Researcher: This site on fatty acid-binding protein 1 from Eumeta variegata mixes greasy side chains with charged and polar ones, across helices, strands and loops. How does a nanobody cover the former without burying the latter unpartnered?

The target sequence is: MADFLGKVYKYERSENDEAYLDFLGIQGDNRAAYLNAKPSVKLTKNGDNYTFDIMLGERTISNTFQPGKDFDEQMAPGVTYKSTCIVESNKLLQMQQHPSGKLITITREFSPAEMKATTTAEGWSGSATRYYKAV

The starting nanobody is: EVQLVESGGGLVQPGGSLRLSCTTSTSISNFESMGWYRQAPGKQRELVASITRGGSTNYADSMKGRFTISRDNARNTVFLEMNNLTTEDTAVYYCNAIAVISSGIYYEYWGQGTQVTVSS

Modelled complex:
């Protein structure tokens, strides 16, 4: 049933990333770096805890959470955002509090072959989607 | 291209003070975190102090009360005020900046370093 747990999904392509970066005000080298990044992700479960790993090059950021409970999500060394995650069937729903006060919502839908991550944000009328393929 | 340039290092006697500056080629409001690391000969690079975009500070335990980090957005500069220096503080001090775009997608930038030498 939960055969997506423990699988690695590697970034393949995206839709509307540029519009999202425009909304965030991200420009220059950081914009180019985001558009060219090809991260891999993995969701694992151990007891009541889920761990979500984001891997880019040699770098890994890991966050462990219990569904429905607020946690400090490590975004980068020394940088945390408040987040809450819900796990429903094949979906990981994340509500992330940006330091600006805006709510960022990321819906990750897992299948055996792929994962689709859809991002929306408070104050933005669009959505952006990143597609990942099982490795 | 993001560039970080440190200044203010030099030779100082024990008990003395120095102020380090780090000036960036872009607005420092673009970074979620800026900070100072140091590396003494034969040792690993270690955190000294960091400051977030919102002004929250973090200090390594051994620096608390002696060092103060601050930022000046108008001048795109982060400062490290160092007081009561000892020979243990002799190191190359590096400016660091972290740009966060999304979960786990962040970029680190480093300066070339400035030498601080505390000699008796």
């Amino acid at each position: 049933m939960a055969d997506f747990l423990g699988k690695v999904y590697k970034y393949e392509r995206s839709e509307n990333d540029e519009a999202y970066l425009d909304f965030l005000g991200i420009q220059g080298d950081n914009r180019a770096a985001y558009l060219n990044a090809k991260p891999s992700v993995k969701l694992t479960k151990n007891g009541d805890n889920y761990t979500f790993d984001i891997m880019l090059g040699e770098r890994t950021i890991s966050n462990t959470f219990q569904p429905g409970k607020d946690f400090d999500e490590q975004m980068a060394p020394g940088v945390t955002y408040k987040s809450t995650c819900i796990v429903e069937s094949n979906k990981l729903l994340q509500m992330q509090q940006h330091p600006s006060g805006k709510l960022i919502t990321i819906t990750r839908e897992f299948s055996p072959a792929e994962m689709k991550a859809t991002t929306t944000a408070e104050g933005w009328s669009g959505s952006a989607t990143r597609y990942y393929k099982a490795v | 291209e993001v560039q970080l340039v440190e200044s203010g290092g030099g030779l100082v006697q024990p008990g003395g003070s120095l102020r380090l500056s780090c000036t960036t080629s872009t607005s420092i409001s673009n970074f979620e975190s800026m900070g100072w690391y140091r590396q003494a000969p034969g040792k690993q690079r270690e955190l000294v102090a960091s400051i977030t975009r919102g002004g929250s500070t973090n200090y390594a335990d051994s620096m608390k009360g002696r060092f103060t980090i601050s930022r000046d957005n108008a001048r795109n500069t982060v400062f490290l005020e160092m007081n009561n220096l000892t020979t243990e503080d002799t190191a190359v001090y590096y400016c660091n900046a972290i740009a966060v775009i999304s979960s786990g997608i962040y970029y680190e930038y480093w300066g070339q370093g400035t030498q601080v030498t505390v000699s008796s």

Modeller: It relies mainly on CDR3, with some help from CDR1. Every structure and binding outcome here is computed, not measured. Numbering is sequential along each chain, rather than by an antibody scheme. Each candidate is compared with the template, the best design so far.

Researcher: Does the I101R+Y106E candidate hold onto the target as well as the starting design?

Modeller: No, it is predicted to hold far less well, and no reliable pose emerges. In the template, binder Ile101 rests against the target's Asn30 and Tyr34, while binder Tyr106 hydrogen-bonds to target Arg59 and lies against it, Ile61, Ala76 and Pro77. Charges probably suit these partly nonpolar surfaces poorly, though either mutation could be responsible.

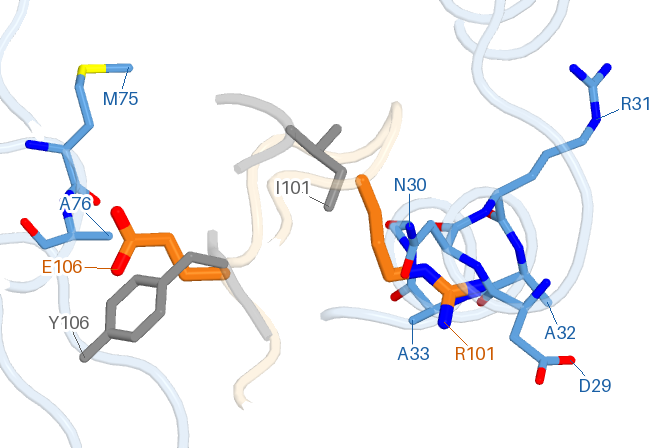
I101R+Y106E laid onto the template's pose near target Asn30, Tyr34 and Ala76, with old side chains gray, new ones orange and target residues blue. Here and below, any dashes link polar atoms that lie close in one sampled model; a bond that most other predictions lack is treated as absent in the text.

Researcher: How would you characterise the impact of I105Y+Y106R on the bound state?

Modeller: It is strongly destabilised in the prediction, again without a trustworthy pose. Binder Ile105 normally leans on the target's helical Tyr34, and tyrosine needs more room. Arginine at 106 would bring a positive charge near target Arg59. Both are plausible liabilities.

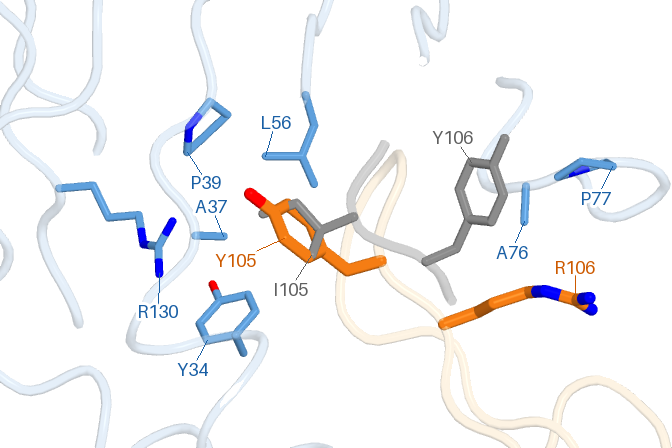
I105Y+Y106R with target Tyr34, Ala37, Ala76 and Pro77.

Researcher: What is the expected affinity change for E32I+V100M?

Modeller: A predicted decrease. In CDR1, isoleucine keeps Glu32's contact with target Val79 but cannot hydrogen-bond to Tyr81. In CDR3, methionine still touches target Met75 but exchanges Val79 for Tyr81. Compact valine may fit better, or position 32 may prefer a polar group.

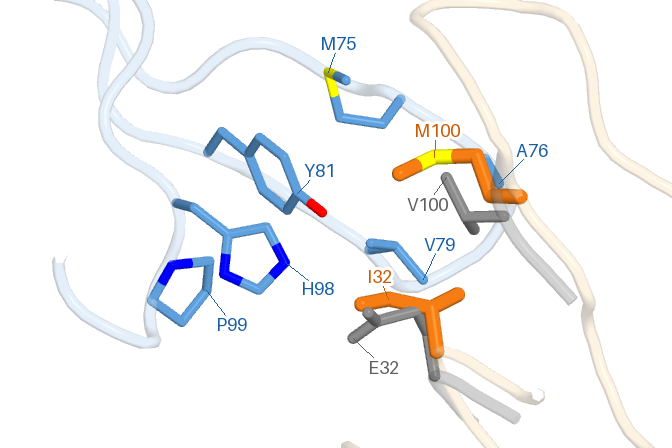
E32I+V100M with target Met75, Val79 and Tyr81.

Researcher: Does R53K+I98R keep its grip?

Modeller: No, the modelled grip is weaker. Binder Arg53, in CDR2, only grazes target His98, and lysine finds no lasting partner. Binder Ile98 skims target Ala76 and Pro77, whereas arginine settles against Pro77. That closer contact may not repay the cost of putting a charge beside a nonpolar loop.

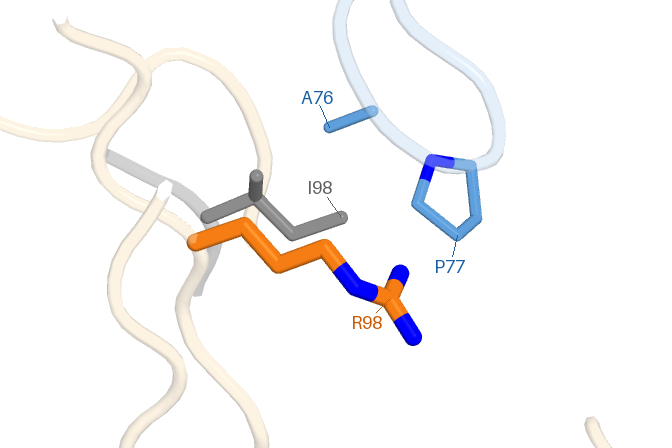
I98R with target Ala76 and Pro77.

Researcher: What does S33Y+G104L do to the bound state?

Modeller: It is predicted to be destabilised. Binder Ser33 hardly reaches target Val79, while tyrosine covers Gly78 and Val79. Leucine retains Gly104's backbone hydrogen bond with target Met75 and adds contacts with Ile54, Leu56, Ile61 and their neighbours. Other CDR3 residues gain contacts too, but binder Ser103 loses its hydrogen bond to target Glu73, and Tyr106 leaves Ile61. The added bulk may push the loop out of position.

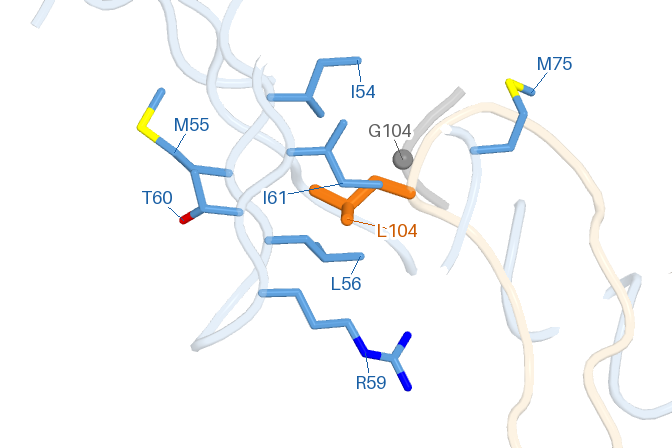
G104L with target Ile54, Leu56, Ile61 and Met75.

Researcher: How is affinity expected to change with A99S+Y107H?

Modeller: It is predicted to increase, so this becomes the template. Binder residue 99 just brushes target Asn30, as alanine or serine. Binder Tyr107 lies on target Ala33 and hydrogen-bonds to its backbone, whereas histidine only skims Asp29, Asn30 and Ala33. Binder Tyr109 also loses its hydrogen bond to Asn30, and Tyr106 its contact with Ile61. The contacts do not explain the gain.

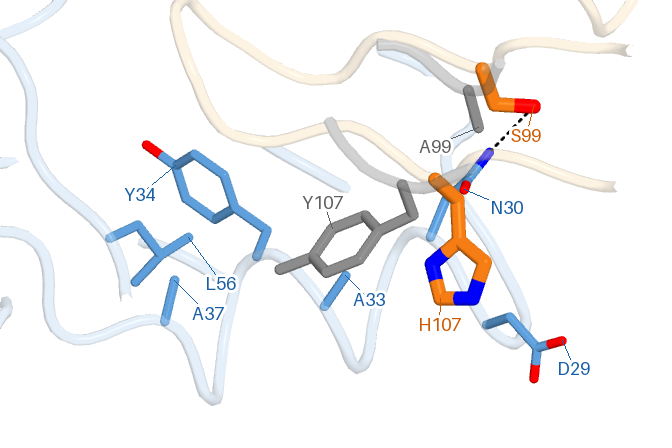
A99S+Y107H with target Asp29, Asn30 and Ala33.

Researcher: Does S103T+Y109I hold on as well as that template?

Modeller: Yes, and the prediction is even better, so both mutations carry forward. Binder Ser103 touches target Met75 and hydrogen-bonds to Glu73 and the Gln74 backbone. Threonine keeps the Glu73 bond, swaps Gln74 for Gln96, and packs against Ile54, Glu73 and Met75. A hydroxyl beside a methyl seems apt for this mixed surface. However, binder residue 109 also goes from grazing target Asp29 and Asn30 to having no stable contact, so credit remains unassigned.

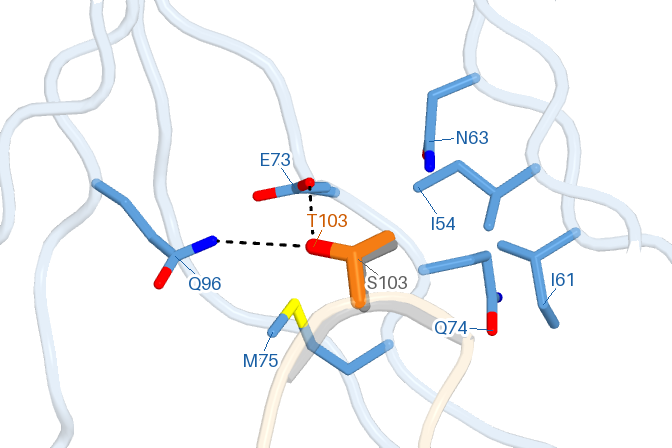
S103T with target Ile54, Glu73, Met75 and Gln96.

Researcher: How does the bound state respond to S99K+S102F?

Modeller: It is essentially unaltered in the prediction, and the template stays. Lysine at 99 reaches target Asn30 as faintly as serine does. Binder Ser102 lightly touches target Tyr34 and Met75, while phenylalanine packs against Tyr34 and the target's own Ile106. There seems to be room for a ring, without an evident benefit.

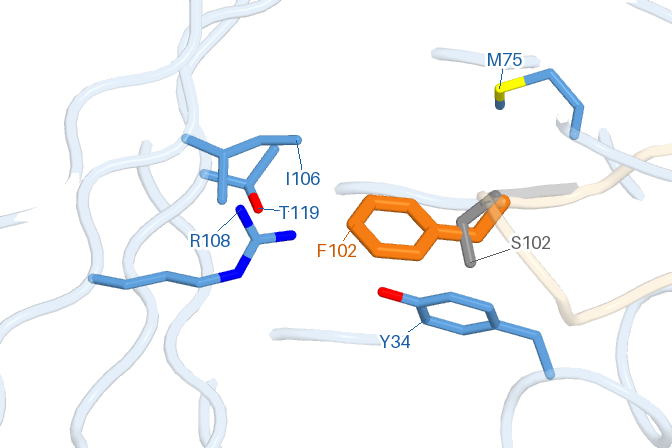
S102F with target Tyr34, Met75 and Ile106.

Researcher: What affinity change is expected from E32D alone?

Modeller: A predicted increase, making this the new template. Aspartate keeps the binder's contact with target Val79 but gives up glutamate's hydrogen bond to Tyr81. That bond is evidently dispensable. A shorter acid has less flexibility to lose on binding, which might help, although the contacts themselves offer no explanation.

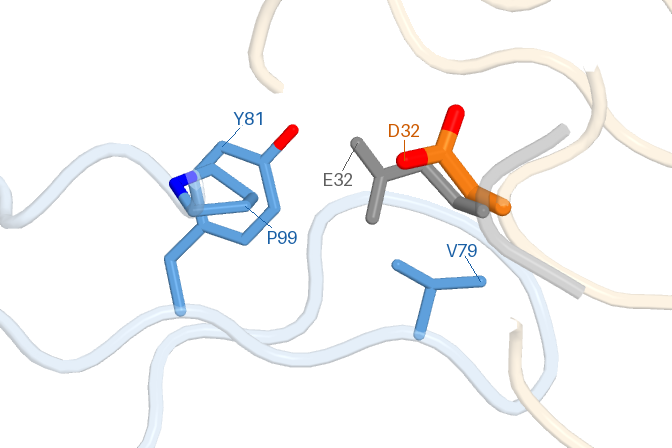
E32D with target Val79, Tyr81 and Pro99.

Researcher: Is the target held as firmly with S56T+T103S?

Modeller: Yes, about as firmly according to the prediction, so the template is kept. Binder residue 56, in CDR2, makes no steady contact either way. Serine at 103 keeps the hydrogen bonds to target Glu73 and Gln96 and the contact with Met75, but loses Ile54, while binder Ser102 settles against Tyr34. This suggests threonine's methyl is optional, and cautions against crediting it with the earlier gain.

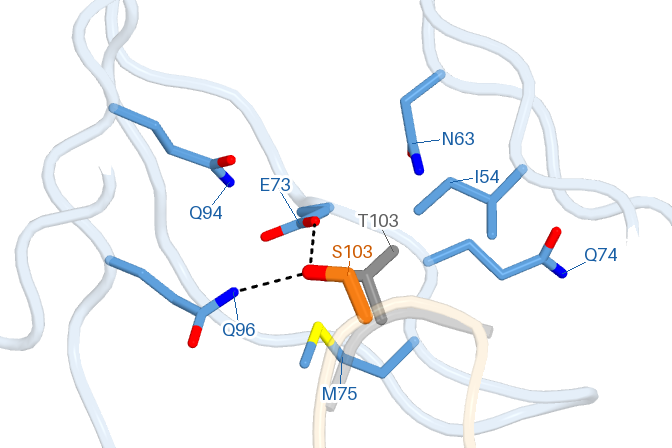
T103S with target Ile54, Glu73, Met75 and Gln96.

Researcher: How would you describe the bound state with D32Y+Y106F?

Modeller: Greatly destabilised, as modelled. Tyrosine at binder position 32 extends from target Val79 to Tyr81 and Pro99. Phenylalanine at 106 still lies against target Arg59, Ala76 and Pro77, but tyrosine's hydrogen bond involving the backbone is gone from Arg59, and binder Ile98 slips off Pro77. Since that bond does not necessarily use the hydroxyl, the loop may have shifted, and either mutation could cause that.

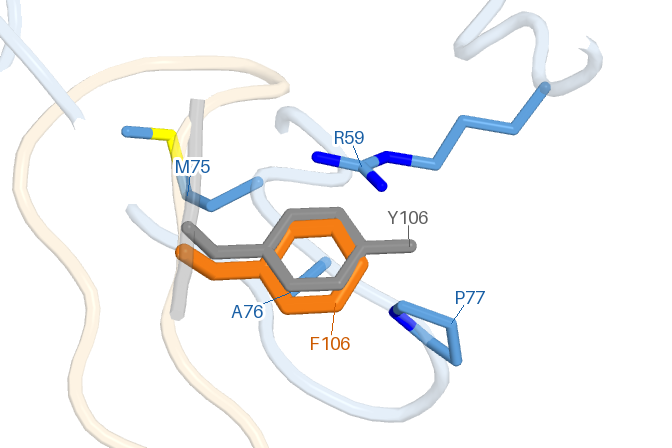
Y106F with target Arg59, Ala76 and Pro77.

Researcher: What should happen to affinity with I98D+Y106I?

Modeller: A large decrease is predicted. Binder Ile98 rests on target Pro77, whereas aspartate leaves it and only approaches Arg59. Isoleucine at 106 still touches Arg59 and Ala76, but loses Pro77 and the hydrogen bond. Binder Ile101 also parts from target Ile26. Uncovering the proline from both positions is a plausible cost.

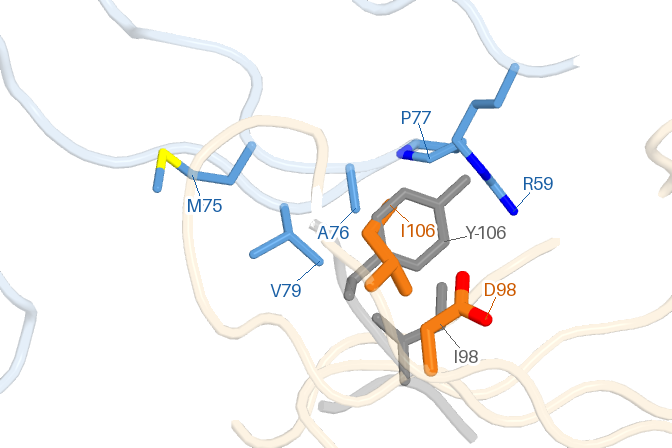
I98D+Y106I with target Arg59, Ala76 and Pro77.

Researcher: Does I105Y by itself preserve the hold?

Modeller: No, the computed hold is much weaker. Binder Ile105 sits against target Tyr34 and Ala37. Tyrosine keeps both, adds Pro39 and Leu56, and hydrogen-bonds to Arg130. Binder Asp32 and Val100 even gain contacts with target Tyr81. This mutation is harmful on its own despite all those additions, perhaps because the ring strains the fit or buries its polar tip unfavourably.

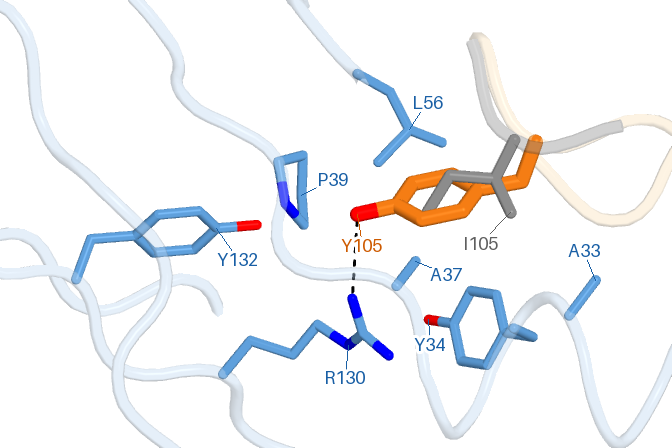
I105Y with target Tyr34, Ala37, Pro39, Leu56 and Arg130.

Researcher: And the impact of S99Q+S102F on the bound state?

Modeller: The prediction is destabilisation. Glutamine turns binder Ser99's faint contact with target Asn30 into packing and a hydrogen bond, and Phe102 again meets target Tyr34 and Ile106. Binder Asp32 gains a bond to Tyr81, but Ile98 loses Pro77. Phe102 was tolerated alongside lysine, which casts suspicion on glutamine, though the template has since changed at 32.

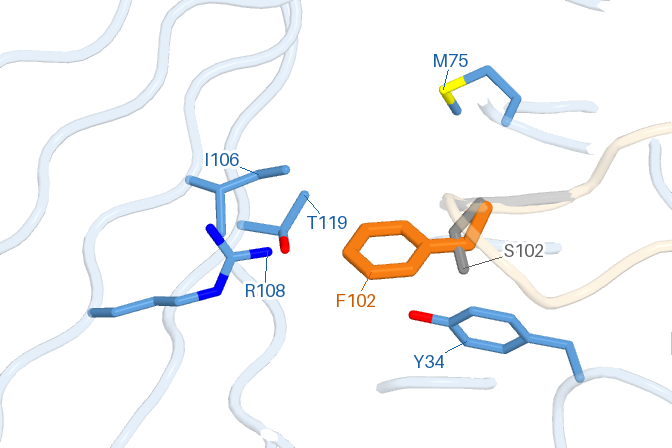
S102F with target Tyr34, Met75 and Ile106.

Researcher: Which way is affinity expected to move with S33D+T103I?

Modeller: Sharply down, in the prediction. Aspartate at binder position 33 presses on target Val79, which serine only brushes. Isoleucine at 103 keeps threonine's packing and adds target Ile61, but cannot hydrogen-bond to Glu73 or Gln96. Binder Ser102 gains Tyr34, and Ile98 loses Pro77. An acid against valine and an unpartnered glutamate could both be costly.

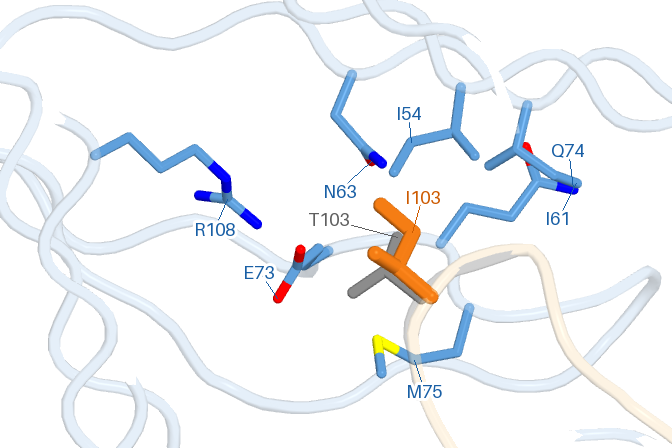
T103I with target Ile54, Ile61, Glu73 and Met75.

Researcher: Does S99D+Y106K hold on as well as the template?

Modeller: No, it is predicted to hold far worse, with no dependable pose. Aspartate puts a negative charge where binder Ser99 skirts target Asn30, close to Asp29. Lysine replaces Tyr106's ring with a flexible positive chain near target Arg59. Repulsion is plausible at either place.

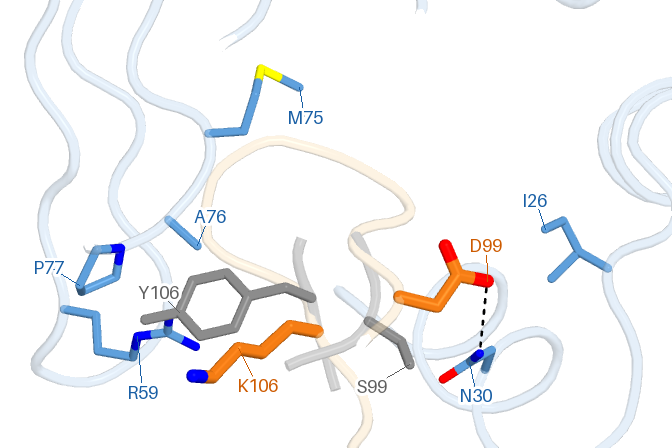
S99D+Y106K with target Asn30, Arg59, Ala76 and Pro77.

Researcher: Which design is best overall?

Modeller: The one carrying E32D+A99S+S103T+Y107H+Y109I. It is predicted to bind far better than the start, with a confidently modelled interface.

Its sequence is: EVQLVESGGGLVQPGGSLRLSCTTSTSISNFDSMGWYRQAPGKQRELVASITRGGSTNYADSMKGRFTISRDNARNTVFLEMNNLTTEDTAVYYCNAISVISTGIYHEIWGQGTQVTVSS

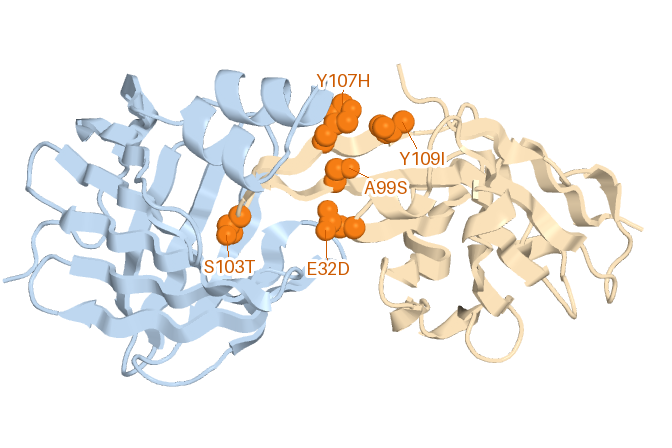
The final complex, with the target pale blue, the binder pale orange and side chains that differ from the start as orange spheres.

Researcher: So what does this target want from a binder?

Modeller: The predictions favour a CDR3 with modest nonpolar side chains: Ile98 on target Pro77, Val100 on Met75 and Val79, Ile101 on Ile26, Asn30 and Tyr34, and Ile105 on Tyr34 and Ala37. They favour serine or threonine at binder position 103, facing target Glu73 and Gln96, and Gly104 pairing its backbone with Met75. Binder Tyr106 spans target Arg59, Ala76 and Pro77, and every candidate replacing it fares far worse, although always with a second mutation. At the edges, binder Asp32 is preferred to glutamate beside target Val79, and His107 rests against Asp29.

They argue against tyrosine at 105 and, less directly, against charges at 98, 101 or 106, bulk at 104, and losing the hydroxyl at 103. Extra contacts alone are a poor guide to predicted affinity at this site.